# Substitutions in a minibinder against a Yersinia phage tail fiber assembly protein

The target is a phage tail fiber assembly protein from Yersinia.

Target sequence: MKINILDIHGFYLEDHVEGATPDNWTADLVGNGYYKAQYQGAIKNSETGEWTGGTWVETGGLSPEDIDILKGSLLASSNLEKASLMSHASDMIGAITDEIEGLEDSEEDVPANLRSDLKAWKQYRVKVKNVDVSLAPNIEWPVSPDAVLTEA

Starting binder: SESEKRKKIVDELVKEFVKKFREKSKELSREEGLELFRELLEELMEKISEKFPNRSLKSNAFAYVVVEIAMHGFGRKDLKIIIKLQKKFLALQ

A model of the two together, with the target as the first chain:
Amino acid sequence: MKINILDIHGFYLEDHVEGATPDNWTADLVGNGYYKAQYQGAIKNSETGEWTGGTWVETGGLSPEDIDILKGSLLASSNLEKASLMSHASDMIGAITDEIEGLEDSEEDVPANLRSDLKAWKQYRVKVKNVDVSLAPNIEWPVSPDAVLTEA
Amino acid sequence: SESEKRKKIVDELVKEFVKKFREKSKELSREEGLELFRELLEELMEKISEKFPNRSLKSNAFAYVVVEIAMHGFGRKDLKIIIKLQKKFLALQ
């Protein structure tokens, strides 16, 4: 039978399958999704060493090493997102500019909404460029012009 | 505010994700647990994408979800999976 070995304070130490029963243990396995798990609120049977009726609680945080890795990964992904948002804005600006030029070359009226859309995408691109990704994960990307009418 | 509304939605989705993962992974090996984590995280990212279809709002939601999952005490391998899936759902290279 698989059990979890605990320290005297109820912290998870390791899995145990066979051998002599340790001084502190539980059959209520911790499973996954914890960094520093503690079996809180349990009752210990002093004759067997078994802890029952507890609840697993995450009591730790990320290790300093994991915090550094998380920050580096978030900075890298934020730089990639910034480049993607800039590229999209440039594509929209280019497409709208081409449409305006095509209409002008054909001596057709340019709808006012095309000119206002162009202005909005240029302003959006500047806002994205100015985002300081070193503040990751505390970054707020500006809302693109195509989202303003659907945000409610 | 819109930012606060977005954060509340993400908070609830993350709480459901963490609870579900911890319940379903109790008897799994670490390797099996990582695979389940990836599967449930994909479901979470899909829900976020449906709630925030606009690219900028989705990016803001994904940045926040990484922080919220990290605050629940997940390890380095779990966090790398979160970043990889964030890139996938934003179609980043």

Every structure and outcome here comes from computed models of the complex, and none is measured.

## S29→L

Binder loop residue S29 only grazes the target's N32. How does S29→L affect binding?

Predicted binding suffers badly. The mutant cannot be placed reliably on the target, so contacts offer no explanation, though leucine may suit the loop's shape poorly.

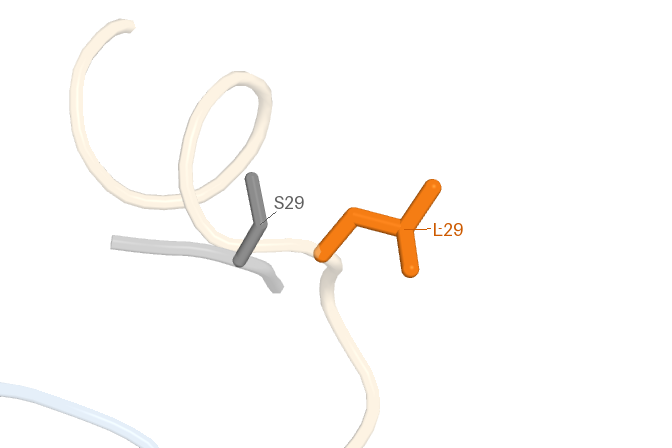
S29→L, with the old side chain gray and the new one orange; target residues, blue in close-ups, are too distant to appear. Each close-up shows one of several predicted models, with close polar atoms joined by dashes; some don't hold up in repeat predictions, and the text doesn't count them.

## S59→T

S59, in binder helix 3, hydrogen-bonds to target E81 and rests against W141. Is the effect of S59→T on affinity positive, negative or null?

Negative, as modelled. Threonine merely brushes E81, and binder L92 loses its packing on target L80 and E81. The added methyl group probably crowds a close fit.

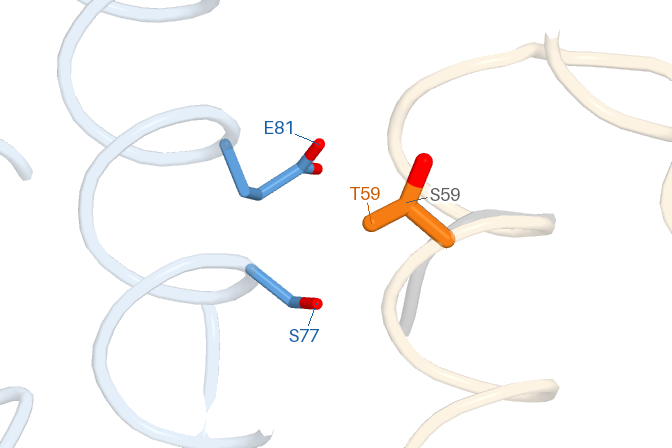
S59→T near target S77 and E81, with the old binder overlaid on the new pose.

## N60→D

Binder N60, in helix 3, hydrogen-bonds to target E140 and the W141 backbone. Does N60→D hurt binding?

Yes, predicted binding suffers, and the mutant's placement is uncertain. Aspartate lacks the amide's hydrogen-bond donor and would likely repel E140.

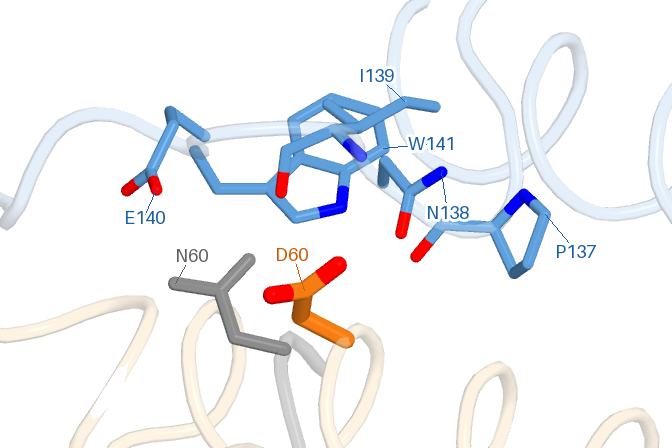
N60→D beside target residues P137 to W141.

## R22→I

R22, in binder helix 1, hydrogen-bonds to the target's G33 backbone and lies against Y34. Will the target be bound less tightly after R22→I?

Yes, far less tightly by prediction. No dependable arrangement emerges, perhaps because isoleucine has neither arginine's reach nor its donors.

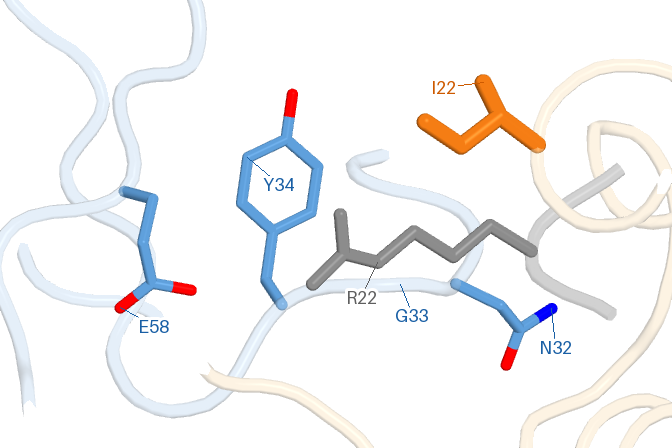
R22→I with target N32, G33, Y34 and E58.

## S56→D

Binder S56, in helix 3, hydrogen-bonds to target Y124 and the P142 backbone and touches V143. True or false: the S56→D mutant binds less tightly than the parent sequence, meaning the best design so far?

True, in the model, so the starting binder remains the parent sequence. The mutant's position is unresolved, but a carboxylate probably sits badly beside a backbone carbonyl.

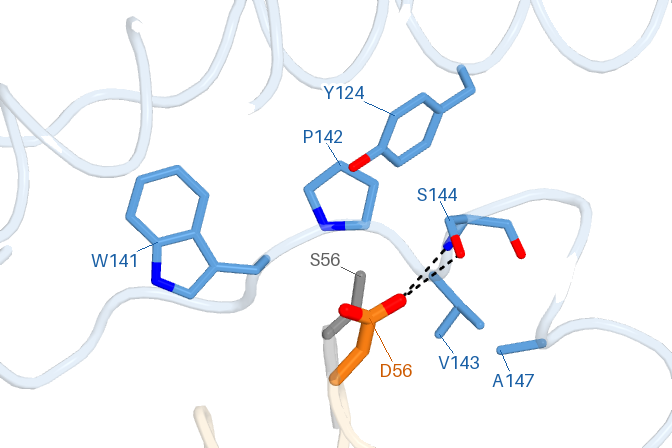
S56→D among target Y124, W141 to S144, and A147.

## D78→F

D78, in binder helix 4, has no consistent target contact. What does D78→F do to binding?

Predicted binding improves greatly, and the substitution joins the parent sequence. F78 only skims target N32 and G33. Elsewhere, binder N54 gains a bond to the target's S144 backbone and binder R55 settles against target L85 and H88, while binder R30 loses its hydrogen bonds. The benefit may be indirect, perhaps from removing a negative charge near an acidic target.

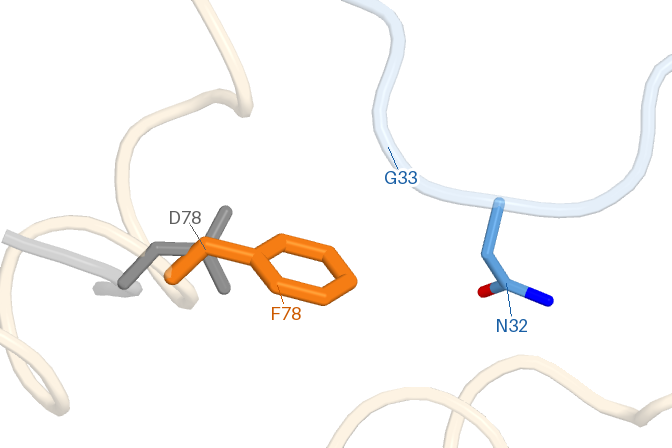
D78→F next to target N32 and G33.

## S25→L and K26→L

In binder helix 1, S25 contacts target N32, and K26 forms a salt bridge with target D28. Do S25→L and K26→L together raise affinity, lower it or leave it alone?

Computed affinity is about the same, and neither is kept. Both leucines lightly touch target T55, while binder R76 gains a backbone bond with target G33. A shifted fit may offset the lost polar contacts.

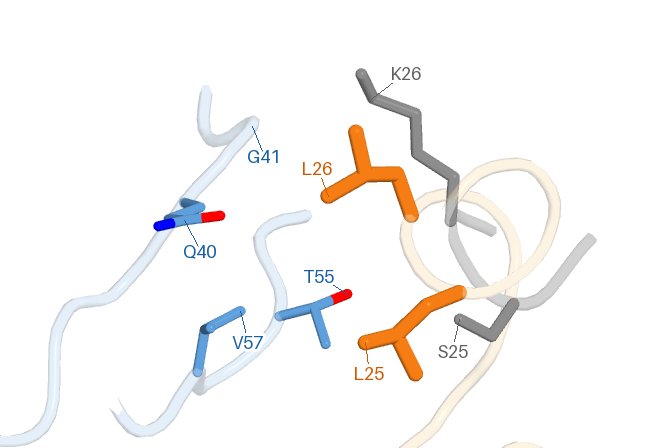
S25→L and K26→L near target Q40, G41, T55 and V57, with the old binder overlaid on the new pose.

## K7→F and I83→V

Binder K7 (helix 1) grazes target E140, and binder I83 (helix 4) leans on target S73. Is pairing K7→F with I83→V harmful?

Yes, predicted binding drops sharply. V83 still meets S73 and F7 brushes target N138, but binder R6 loses its salt bridge to E140 and binder N54 its bonds to target S144. Removing positive charge near E140 may contribute, though neither substitution is tested alone.

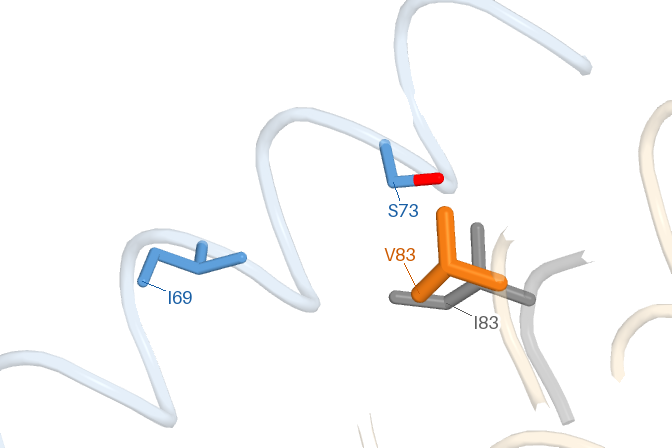
I83→V with target I69 and S73.

## V66→M and F78→N

Binder V66, in helix 3, just reaches target L70 and L74, while binder F78 skims target N32 and G33. Will V66→M with F78→N loosen binding?

No, the modelled hold is about as tight, and the parent sequence stays. M66 nestles against both leucines, and N78 faintly contacts G33. Position 78 may benefit more from losing aspartate than from gaining a ring, or methionine may compensate for the ring's loss.

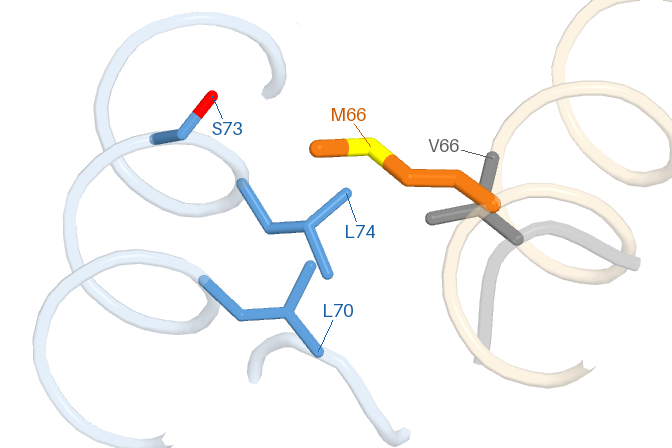
V66→M facing target L70, S73 and L74.

## N54→S

Binder loop residue N54 hydrogen-bonds to the side chain and backbone of target S144. True or false: N54→S weakens binding?

True, according to the prediction. Serine rests on target A147 and seems too short to keep the S144 bonds. Nearby, binder S56 also loses its bonds to target Y124 and P142.

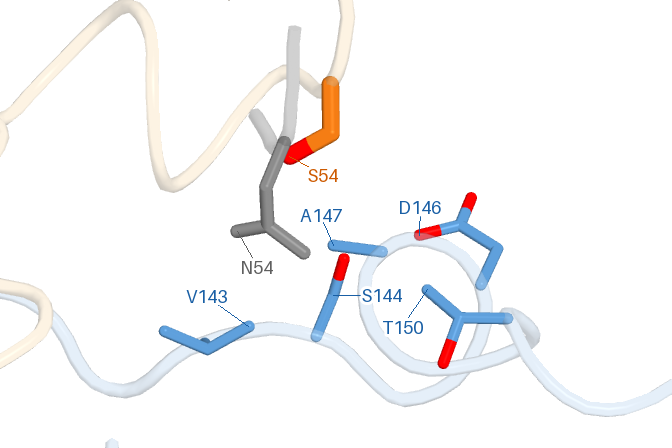
N54→S with target V143, S144, D146, A147 and T150.

## A63→Q and R76→H

Binder A63 (helix 3) has no regular target partner, while binder R76 (helix 4) forms a salt bridge with target D66 and touches I69. How does binding respond to A63→Q with R76→H?

Favourably, in the model, and both are carried forward. Q63 lies against target P137 and hydrogen-bonds to the backbone of P137 and I139. H76 trades the salt bridge for hydrogen bonds to D66. Glutamine plausibly fills a gap, but the credit belongs to the pair.

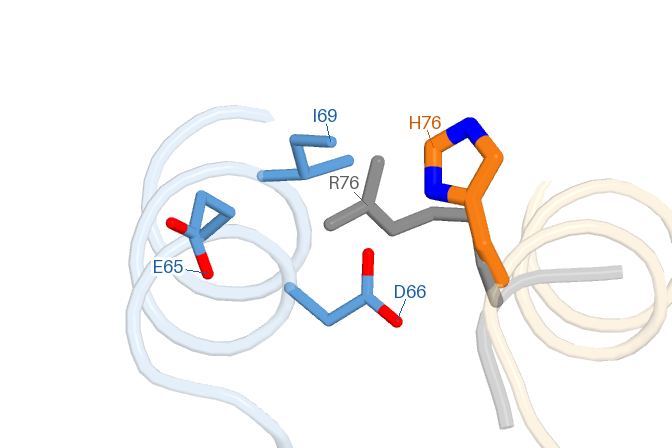
R76→H beside target E65, D66 and I69.

## S29→P and Q63→M

Binder S29 grazes target N32, and binder Q63 bonds to the target backbone at P137 and I139. Is the combined effect of S29→P and Q63→M positive, negative or null?

Essentially null for predicted affinity, so neither is adopted. P29 still grazes N32, and M63 presses against P137 and I139. Nonpolar packing may substitute for glutamine's bonds, and the loop appears to tolerate proline better than leucine.

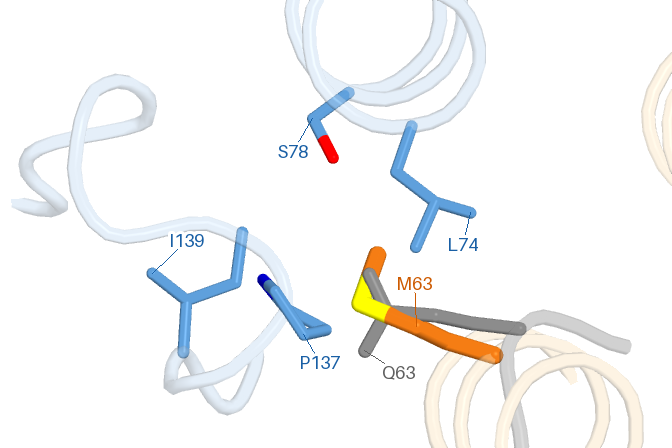
Q63→M among target L74, S78, P137 and I139.

## S56→Y and Q86→N

Binder S56 bonds to target Y124 and P142, while binder Q86 (helix 4) lightly contacts target L74 and S77. Does S56→Y with Q86→N hurt?

Yes, computed binding suffers. Y56 keeps its contact with target V143 but loses serine's bonds, binder N54 loses its bonds to target S144, and N86 just reaches S77. Alongside the aspartate result, this suggests position 56 needs a small, neutral side chain, although Q86→N may share the blame.

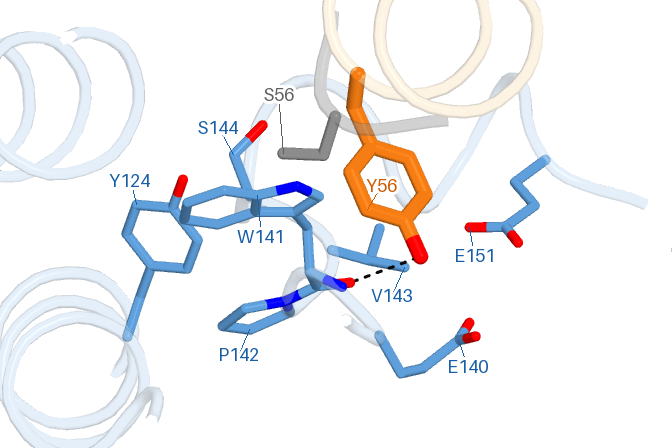
S56→Y with target Y124, E140 to S144, and E151.

## R55→S

Binder R55, in helix 3, hydrogen-bonds to target S84 and lies along L85 and H88. Is the target held less tightly after R55→S?

Yes, a weaker hold is predicted. Serine makes only glancing contact with target E81, L85 and S144, and is probably too small to cover this surface.

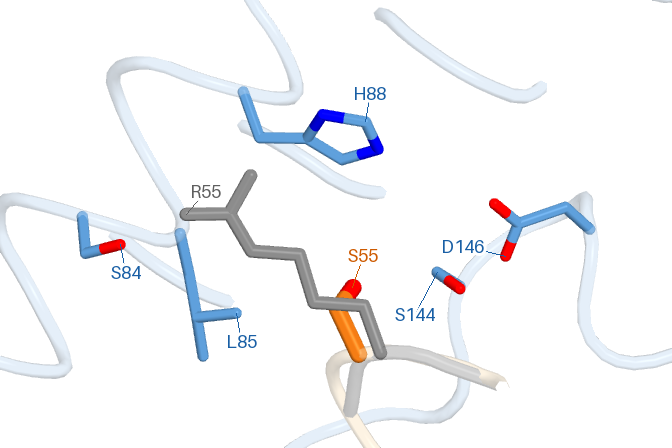
R55→S near target S84, L85, H88, S144 and D146.

## Q86→E

Binder Q86 makes marginal contact with target L74 and S77. True or false: the Q86→E mutant binds less tightly than the parent sequence?

False; modelled binding is roughly equal, and glutamine stays. E86 hydrogen-bonds to S77, and binder Q63 to target S78. Such bonds may gain little over those made with water.

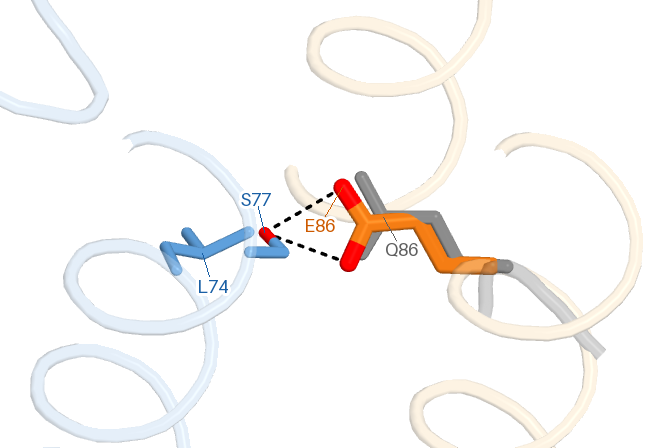
Q86→E beside target L74 and S77.

## G75→E

Binder loop residue G75 brushes target D66. What is the effect of G75→E?

Predicted binding improves, and E75 enters the parent sequence. It forms a backbone-to-backbone bond with target G33 and lies against G33 and Y34. Binder R22 loses its bond to G33, and binder G73 its bond to target Y35, so the loop probably settles into a different, better fit.

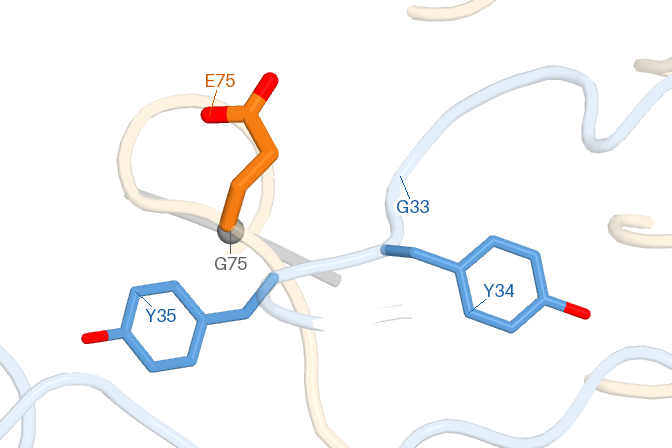
G75→E with target G33, Y34 and Y35.

## E2→I and E75→R

Binder E2 (helix 1) sits near the similarly charged target E151, and binder E75 rests on target G33 and Y34. Which way do E2→I and E75→R move affinity, if at all?

Steeply down, by prediction, and neither is kept. I2 has no lasting target contact. R75 turns to target Y35, G61 and D66, forming a salt bridge with D66, while binder H76 loses a hydrogen bond to it. Arginine may displace the loop and compete with H76, though the substitutions cannot be judged separately.

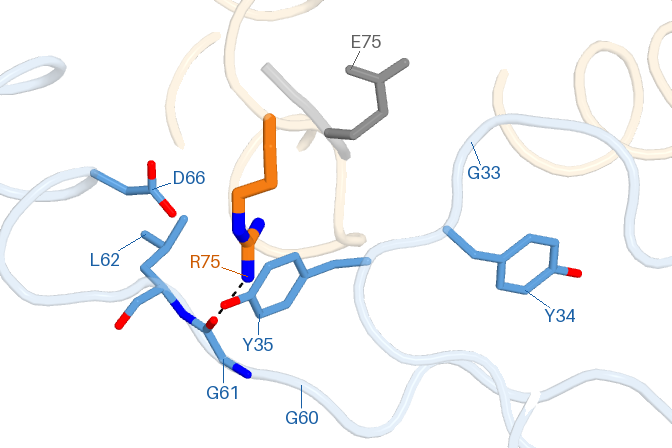
E75→R among target G33 to Y35, G60 to L62, and D66.

## The final design

The best design carries A63→Q, G75→E, R76→H and D78→F. It is predicted to bind far better than the starting binder, with a confidently modelled interface.

Final sequence: SESEKRKKIVDELVKEFVKKFREKSKELSREEGLELFRELLEELMEKISEKFPNRSLKSNAFQYVVVEIAMHGFEHKFLKIIIKLQKKFLALQ

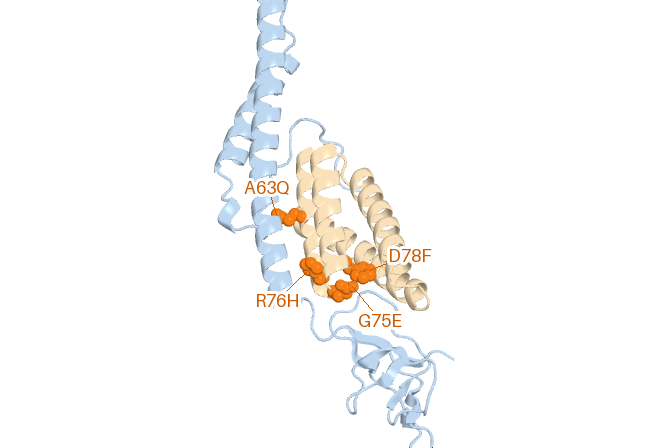
The final complex, with the target pale blue, the binder pale orange and substituted side chains as orange spheres.

## What does this target want from a binder?

The predictions favor a closely fitted polar stretch at the start of binder helix 3: an amide at 54 for target S144, arginine at 55 for target S84, L85 and H88, small serines at 56 and 59, and a neutral amide at 60 beside target E140 and W141. At 63, either glutamine or methionine reaches target P137 and I139.

Around target N32 to Y34, they favor binder R22, E75 and an uncharged residue at 78, with binder H76 facing target D66 nearby.

They disfavor aspartate at binder positions 56, 60 and 78, added bulk at 56 or 59, shortening 54 or 55, isoleucine at 22 and leucine at 29. K7→F with I83→V and E2→I with E75→R are disfavored as pairs. An extra hydrogen bond or salt bridge does not by itself ensure better predicted binding.